# Side-chain swaps in a nanobody modelled against a bacterial ACT domain protein

The target was a bacterial ACT domain-containing protein, possibly one domain of a longer chain. Its site consisted mainly of β-strands and adjoining loops, where exposed hydrophobic side chains lay among charged ones. The binder was a 114-residue nanobody, numbered sequentially rather than by an antibody scheme. All structures and changes in binding were computed, and none was measured.

Target sequence: MVAKQLSIFLENKSGRLTEVTEVLAKEGVNLSALCIAENADFGILRGIVSEPDKAYKALKDNHFAVNVTDVVGISCPNIPGSLSKVLRFLSDEGVFIEYMYSFANGNTANVIIRPNDMENCIRVLTEKKVDLLAASDLYKL

Starting nanobody: QVQLVESGGGLVQVGGSLRLSCVVSGSDFIVADIGWYRQAPGKRREMVADIDALGNPYYAGSVKGRFTISRDNAKKTSYLQMNNVKPEDTGVYYCRLEEGEIYWGQGTQVTVSS

Folding the sequences together gives this model.
């Protein structure tokens, strides 16, 4: 239900992202989903990996600034209106989404959500019978 | 070991201003999300403001337009600027950091008097 996301500091230098992927590859850790967010000064790689604790240690050992953040994953039909319905459920209950990212998987869309209130977010999604992904399923994507 | 130390609380008059600080140690602060929560007597702890690693702020509706959250990555510090305070802002203010686990500071008391 609640999954671990890596948040990795990227300097605005060529090759930094490549180094992260090489570290993960050396440890046999798959990067299942990602997005990169940035401001004027630096970027943050947000990623779901197959083995979060192993990846965290490997990246720390390779001198990356890295954090582990709680997120929730959902699955919804890959059709118009399905995501907006879920977002409406959350907004009607006062759950604020700090950020999200998604990717299609055939007839479904997988959505990673970072809410301001994880407990309330999960309560609303559960009550509305939204398909909450198990953390282990997210790590296998 | 991650530690959060709040400061800057105290007595403030209605309509006045106060600035809270949270100094973090033992963390890769630049990649962390940090926030402020508050708890009034007999009430649940509630979110006041949050600021993500990229510096994007988020506010509870009750404080939007009056409070400003910021972060200084070099000092590993988050600030909560409280302006135009109201009696309902009275409570213990806690700094919250998420780094694998959730870490809380000890809290700093803010008391708004008329």
């Amino acid at each position: 239900m609640v999954a671990k996301q890596l948040s990795i500091f990227l300097e605005n230098k060529s090759g930094r992202l490549t180094e992260v992927t090489e570290v993960l590859a050396k440890e046999g850790v798959n990067l299942s989903a990602l997005c990169i967010a940035e401001n004027a000064d630096f970027g943050i790689l947000r990623g779901i990996v197959s083995e979060p604790d192993k990846a965290y240690k490997a990246l720390k050992d390779n001198h990356f600034a890295v954090n582990v953040t709680d997120v929730v994953g959902i699955s919804c039909p890959n059709i118009p209106g399905s995501l907006s319905k879920v977002l409406r459920f959350l907004s009607d209950e006062g759950v604020f989404i700090e950020y999200m990212y998604s990717f299609a998987n055939g007839n479904t869309a997988n959505v990673i959500i970072r809410p301001n209130d994880m407990e309330n977010c999960i309560r609303v999604l559960t009550e509305k019978k939204v398909d909450l992904l198990a953390a282990s399923d997210l790590y296998k994507l | 070991q991650v530690q959060l130390v709040e400061s800057g609380g105290g007595l403030v008059q209605v309509g006045g201003s106060l600035r809270l600080s949270c100094v973090v140690s033992g963390s890769d602060f630049i990649v962390a999300d940090i926030g402020w929560y508050r708890q009034a007597p007999g009430k649940r702890r509630e979110m006041v403001a949050d600021i993500d690693a990229l510096g994007n702020p988020y506010y509870a509706g009750s404080v939007k337009g009056r409070f400003t959250i910021s972060r200084d990555n070099a000092k590993k510090t988050s600030y909560l600027q409280m302006n135009n305070v109201k009696p309902e802002d009275t409570g213990v203010y806690y700094c919250r950091l998420e780094e694998g686990e959730i870490y809380w500071g000890q809290g700093t008391q803010v008391t708004v008097s008329s």

In the starting model, CDR1 lay against target F9 and A65 to N67, CDR2 reached target F42, I44, F96 and E98, and CDR3 ran beside target N67 to D70. Each variant was made from the running best, initially this design. Swaps always refer to the binder, and both chains have an E98.

## Variant 1: I30->A/L54->S

Binder I30 in CDR1 rested on target F9. Binder L54 in CDR2 lay against target A37, E38, F42 and I44, with a backbone hydrogen bond to target N39. The prediction was that the variant should bind less tightly than the running best. It could not be placed reliably on the target. Shrinking both side chains probably removed useful hydrophobic surface, although their effects could not be separated.

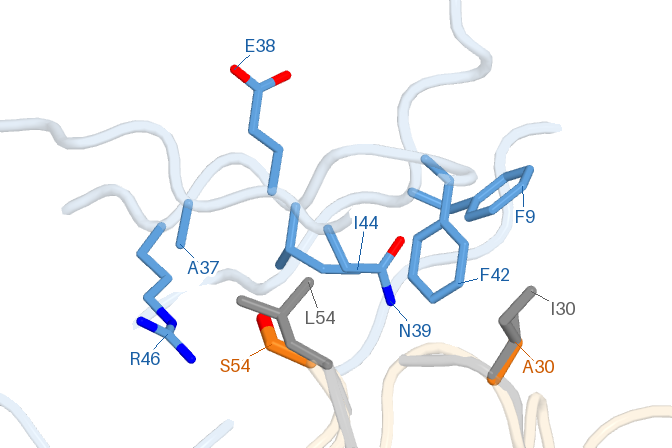
I30->A/L54->S overlaid on the earlier design's pose near target F9, F42 and I44, with old side chains gray, new ones orange and target residues blue. These views use one predicted model apiece and draw its polar contacts as dashes; only those that persist from model to model count as bonds in the text.

## Variant 2: D28->H/L54->K

Binder D28 in CDR1 formed a salt bridge with target K60 and touched target A65, while binder L54 occupied its largely hydrophobic patch. Judged against the running best, the variant's predicted hold was looser. Its position on the target was again uncertain. Losing the acid beside a lysine, or putting a charge into the patch, could have been responsible.

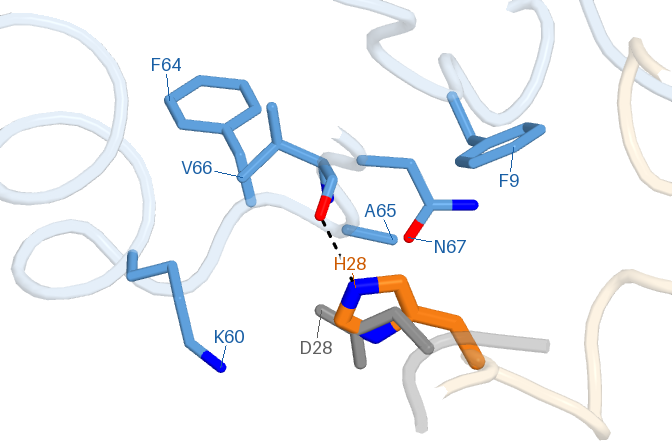
D28->H with target K60, F64 and A65.

## Variant 3: D33->R

Binder D33 in CDR1 paired with target R114 but also sat near the like-charged target E98. Reversing its charge greatly improved predicted binding, and the variant became the running best.

Binder R33 formed a salt bridge with target E98, at the price of lying near target R114. Binder D50 no longer crowded target E98, binder V31 gained a backbone hydrogen bond to target N67, and binder E99 paired with target K60. Although binder A53 and Y58 lost some contact, replacing repulsion with attraction around target E98 probably outweighed this.

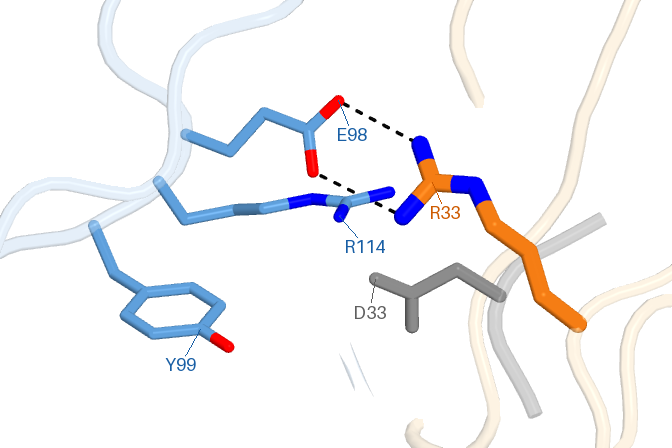
D33->R with target E98, Y99 and R114.

## Variant 4: A32->N/N56->L

Binder A32 in CDR1 only grazed target N67, and binder N56 in CDR2 had no consistent partner. The double swap sharply reduced predicted affinity. Binder N32 still only grazed target N67, and L56 found no partner. Binder E98 gained a salt bridge with target R114, but binder V31 lost its hydrogen bond and binder Y58 left target E98, suggesting that the loops had shifted.

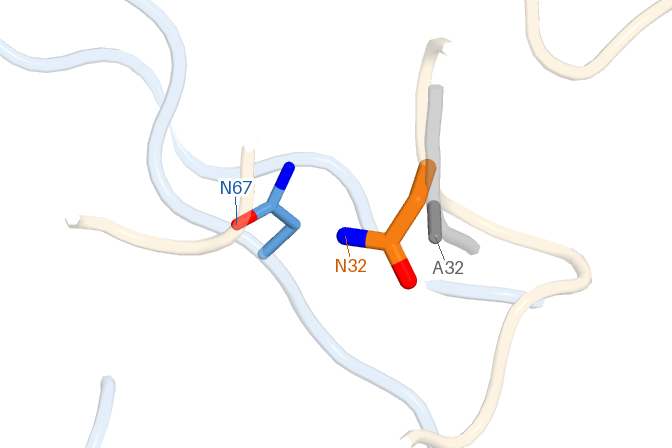
A32->N with target N67.

## Variant 5: N56->L

Binder N56, which made no lasting target contact, was next swapped alone. In this model, the variant appeared worse at binding than the running best. Leucine made no lasting contact either, so the contacts did not explain the loss.

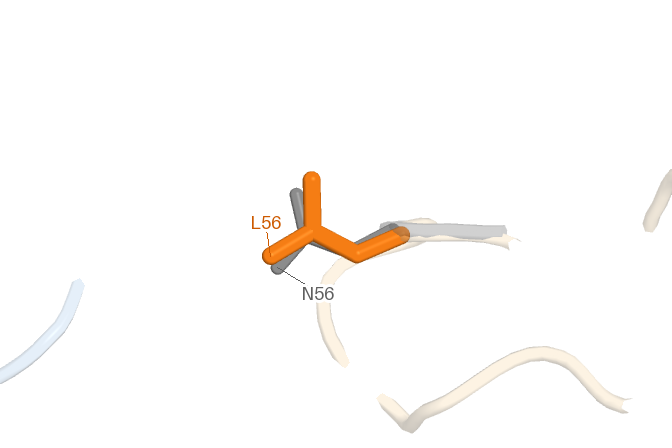
N56->L, with no target residue near enough to be drawn.

## Variant 6: E99->D

Binder E99 in CDR3 formed a salt bridge with target K60. The variant was predicted to be a worse binder than the running best. Binder D99 merely brushed target Y56, V66 and N67, and binder E98 came near the like-charged target D70. Aspartate, one methylene shorter, was probably unable to reach the lysine.

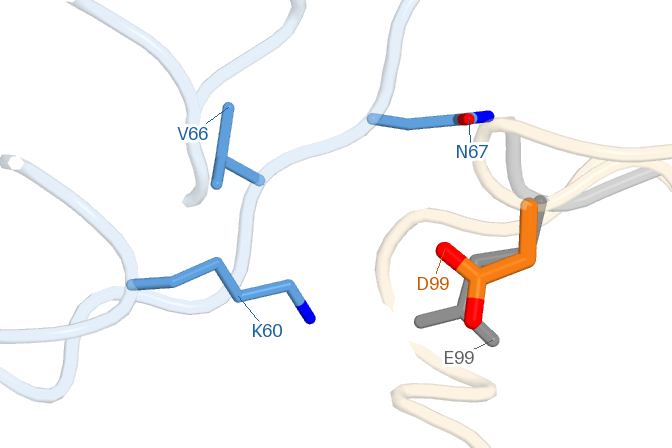
E99->D with target K60, V66 and N67.

## Variant 7: A32->N

Binder A32, in marginal contact with target N67, was also swapped alone. By prediction, the variant should bind far less tightly than the running best. Binder N32 pressed against target N67, and despite new CDR3 contacts, binder I30 left target F42, binder V31 lost its hydrogen bond, and binder E99 parted from target K60. The larger side chain apparently displaced its neighbours, which could account for much of variant 4's loss.

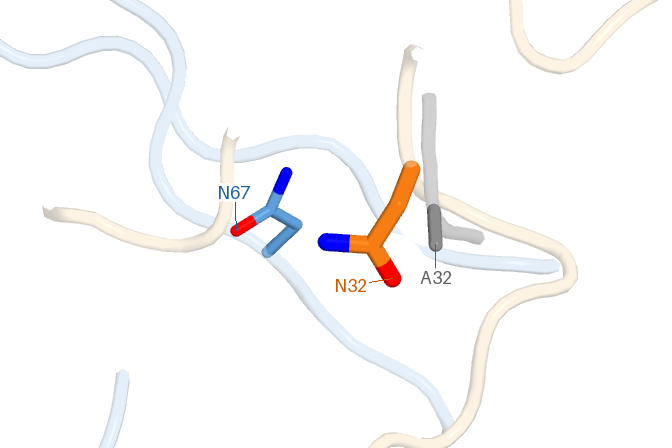
A32->N with target N67.

## Variant 8: D50->Q

Binder D50 in CDR2 had no regular target contact at this stage. Judged against the running best, the variant's modelled hold was looser. Binder Q50 only skimmed target N116. Binder D28 gained a hydrogen bond to the target V66 backbone, but binder D52 and E98 approached target acids E98 and D70, respectively. Glutamine seemed to offer too little to offset these repulsions.

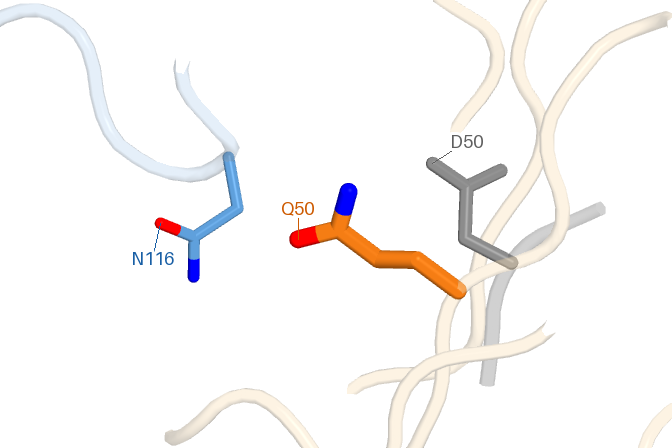
D50->Q with target N116.

## Variant 9: D52->E/G55->A

Neither binder D52 nor G55, both in CDR2, touched the target consistently. Together the swaps improved predicted binding, and the variant became the running best.

Binder E52 reached target R114 to form a salt bridge, although it also lay near target E98. Binder A55 settled against target E98 and Y99. Elsewhere, binder V31 and A53 gained contact with target I8 and F42, respectively, while binder D50 again approached target E98 and binder E99 lost its salt bridge. Either the longer acid or the added methyl group could have supplied the benefit.

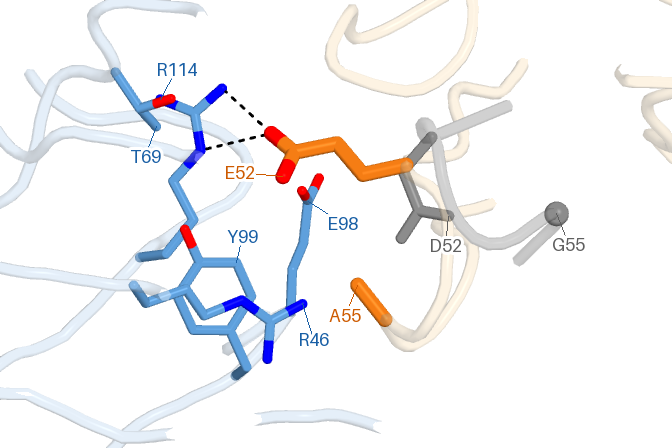
D52->E/G55->A with target E98, Y99 and R114.

## Variant 10: Y58->L/E99->D

Binder Y58 in CDR2 lay against target F96 and N116, and binder E99 now rested on target N67. The double swap greatly reduced predicted affinity. Binder L58 touched target E98 and N116 but not F96, and D99 scarcely reached target N67. Binder N56 also left target F96, and the binder E52 salt bridge disappeared. Loss of aromatic packing was a plausible cause, but E99->D had already been unfavorable alone.

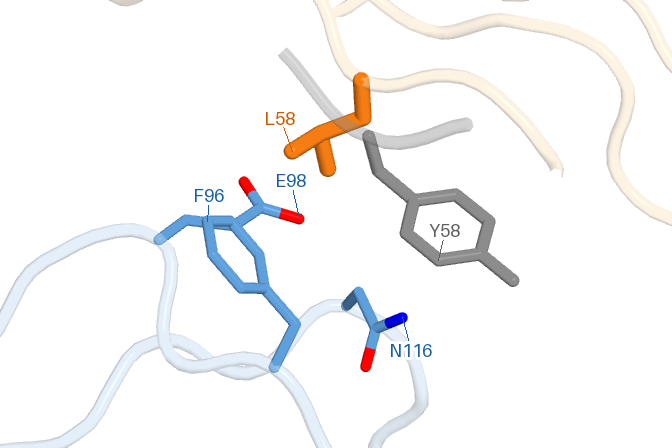
Y58->L with target F96, E98 and N116.

## Variant 11: D28->W/A53->G

Binder D28 still paired with target K60 and touched target A65. Binder A53 in CDR2 rested on target F42, with a backbone hydrogen bond to target R46. In this model, the variant appeared far worse at binding. No dependable pose emerged. Tryptophan could not supply the salt bridge and glycine may have loosened CDR2, but neither was tested alone.

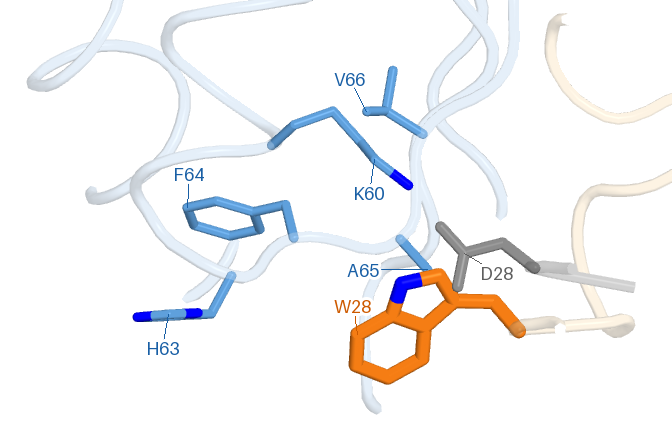
D28->W with target K60, F64 and A65.

## Variant 12: L54->N

Binder L54 now covered target A37 to N39 and F42 to I44, and its backbone bonded to target R46. The variant was predicted to be a far worse binder than the running best. Binder N54 made hydrogen bonds to target N39 and the A37 backbone, but lost contact with target E38 and G43. Binder N56 also lost the packing and hydrogen bonds it had acquired with target E98. Polar bonds apparently could not replace leucine's hydrophobic fit, consistent with the serine and lysine variants.

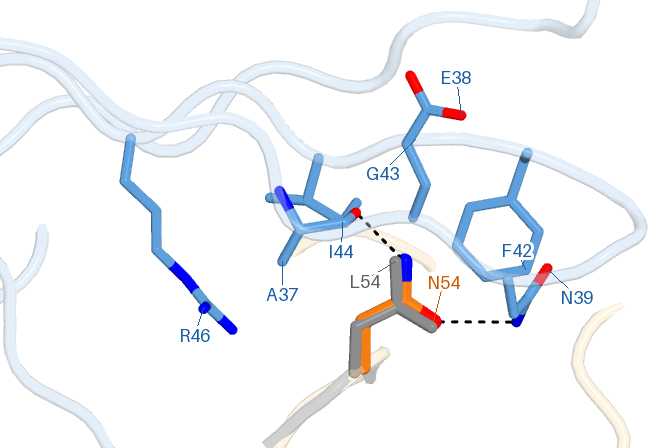
L54->N with target A37, N39, F42 and I44.

## Variant 13: D50->Q

In the running best that carried E52 and A55, binder D50 sat near the like-charged target E98. The model indicated that the variant should bind far more tightly, and it became the running best.

Binder Q50 formed hydrogen bonds to target E98 and the target N116 backbone, while binder E99 left target N67. The neutral amide probably turned a repulsion into an attraction. In variant 8, the same swap had neither relieved a repulsion nor made these bonds, so its value seemed to depend on the surrounding loop.

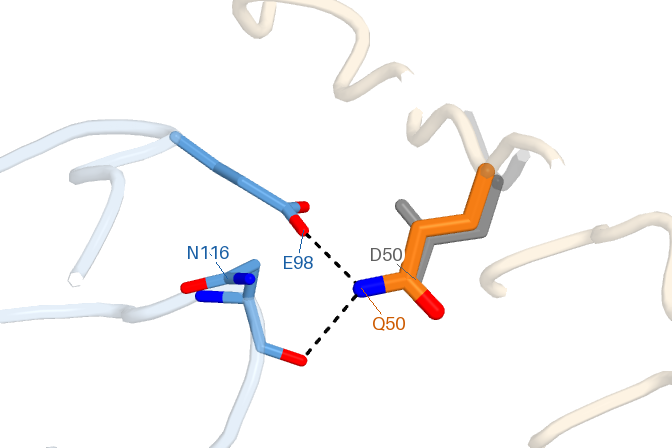
D50->Q with target E98 and N116.

## Variant 14: Q50->V

Binder Q50 linked target E98 and N116 through hydrogen bonds. Judged against the running best, the variant's predicted hold was looser. Binder V50 hardly touched target E98, and a binder R33 hydrogen bond moved from the backbone of target P115 to that of N116. Since valine was also uncharged, glutamine's reach and hydrogen bonding probably mattered beyond removal of the acid.

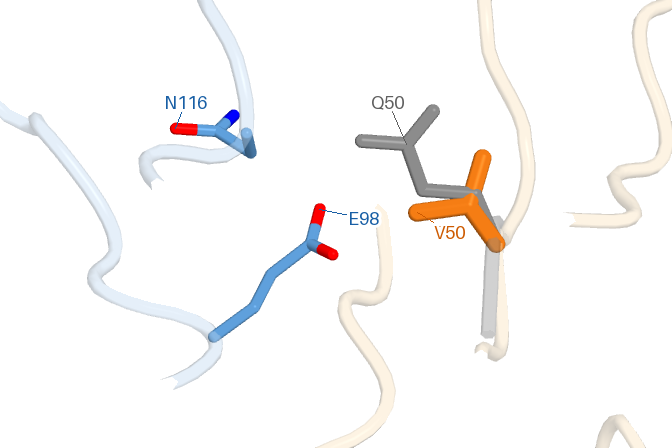
Q50->V with target E98 and N116.

## Variant 15: E52->D

Binder E52 paired with target R114 while lying near target E98. Restoring aspartate greatly worsened predicted binding. Binder D52 had no stable contact, binder Q50 lost its bond to target N116, and binder V31 and A53 left target I8 and F42. The isolated reversal suggested that glutamate's length helped position the wider interface.

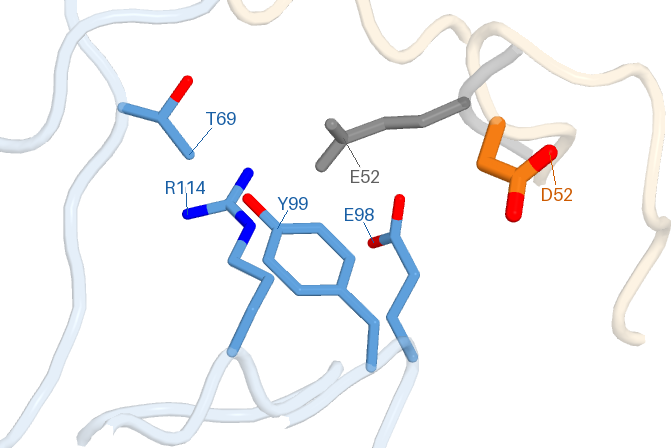
E52->D with target E98, Y99 and R114.

## Variant 16: V31->K/A32->G

Binder V31 nestled against target I8, F9 and A65 to N67, while binder A32 grazed target N67. The double swap strongly reduced predicted affinity. Binder K31 kept the backbone bond to target N67 but packed only against target F9, and approached the like-charged target K60. Binder G32 lost contact, and binder D28 parted from target K60 and A65. Lysine seemed poorly suited to this nonpolar surface, although glycine's flexibility may have contributed.

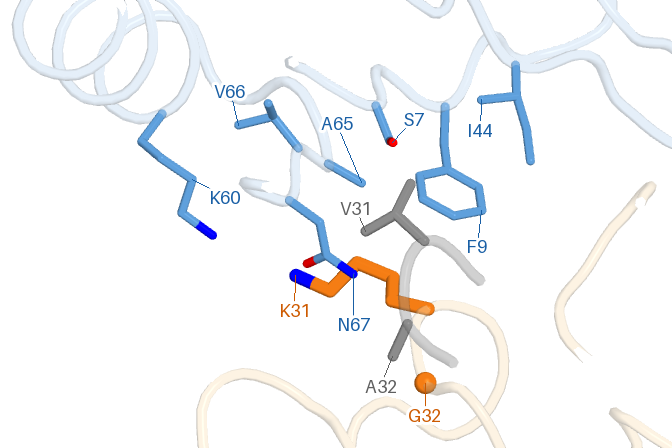
V31->K/A32->G with target F9, K60, A65 and N67.

## Variant 17: Q50->R

Binder Q50 donated hydrogen bonds to target E98 and the target N116 backbone. In this model, the arginine variant appeared worse at binding than the running best. Binder R50 bonded to the backbone and side chain of target N116 but formed no salt bridge with target E98. Arginine may have been too long to engage that acid, which binder R33 already served.

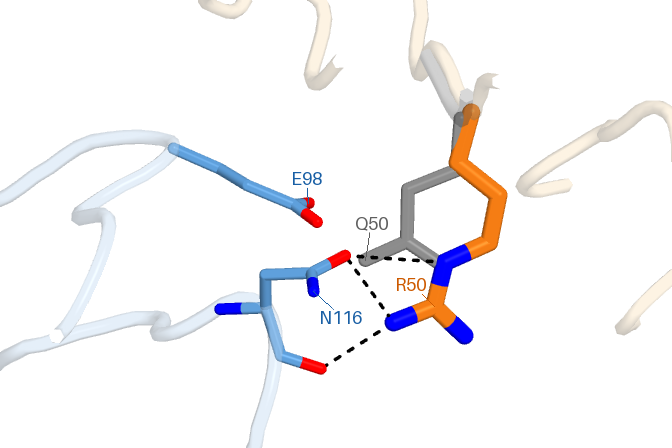
Q50->R with target E98 and N116.

## The final design and the target's preferences

The best design overall was variant 13, carrying D33->R/D50->Q/D52->E/G55->A. It was predicted to bind far better than the starting nanobody, with a confidently modelled interface.

Final sequence: QVQLVESGGGLVQVGGSLRLSCVVSGSDFIVARIGWYRQAPGKRREMVAQIEALANPYYAGSVKGRFTISRDNAKKTSYLQMNNVKPEDTGVYYCRLEEGEIYWGQGTQVTVSS

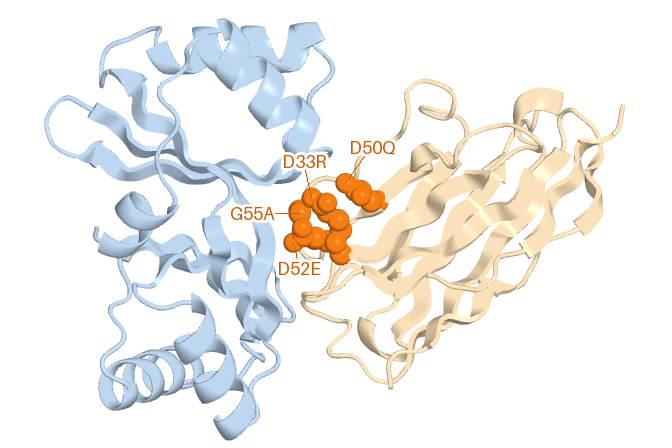
The final complex, with the target pale blue, the binder pale orange and side chains that differ from the start as orange spheres.

The predictions favored complementary partners of suitable length around target E98 and R114. Binder R33 paired with the acid, binder E52 with the arginine, and binder Q50 linked the acid to target N116, an advantage seen only with E52 and A55 present. They also favored leucine at binder position 54, against target F42 and I44, and a small alanine at position 32.

Evidence from paired swaps was less direct, but supported hydrophobic binder I30 and V31 against target F9, acidic binder D28 beside target K60, aromatic binder Y58 on target F96, and small binder A53 and A55. The predictions disfavored aspartate at binder positions 33, 52 and 99, valine or arginine at 50, asparagine at 32, leucine at 56, and polar side chains at 54.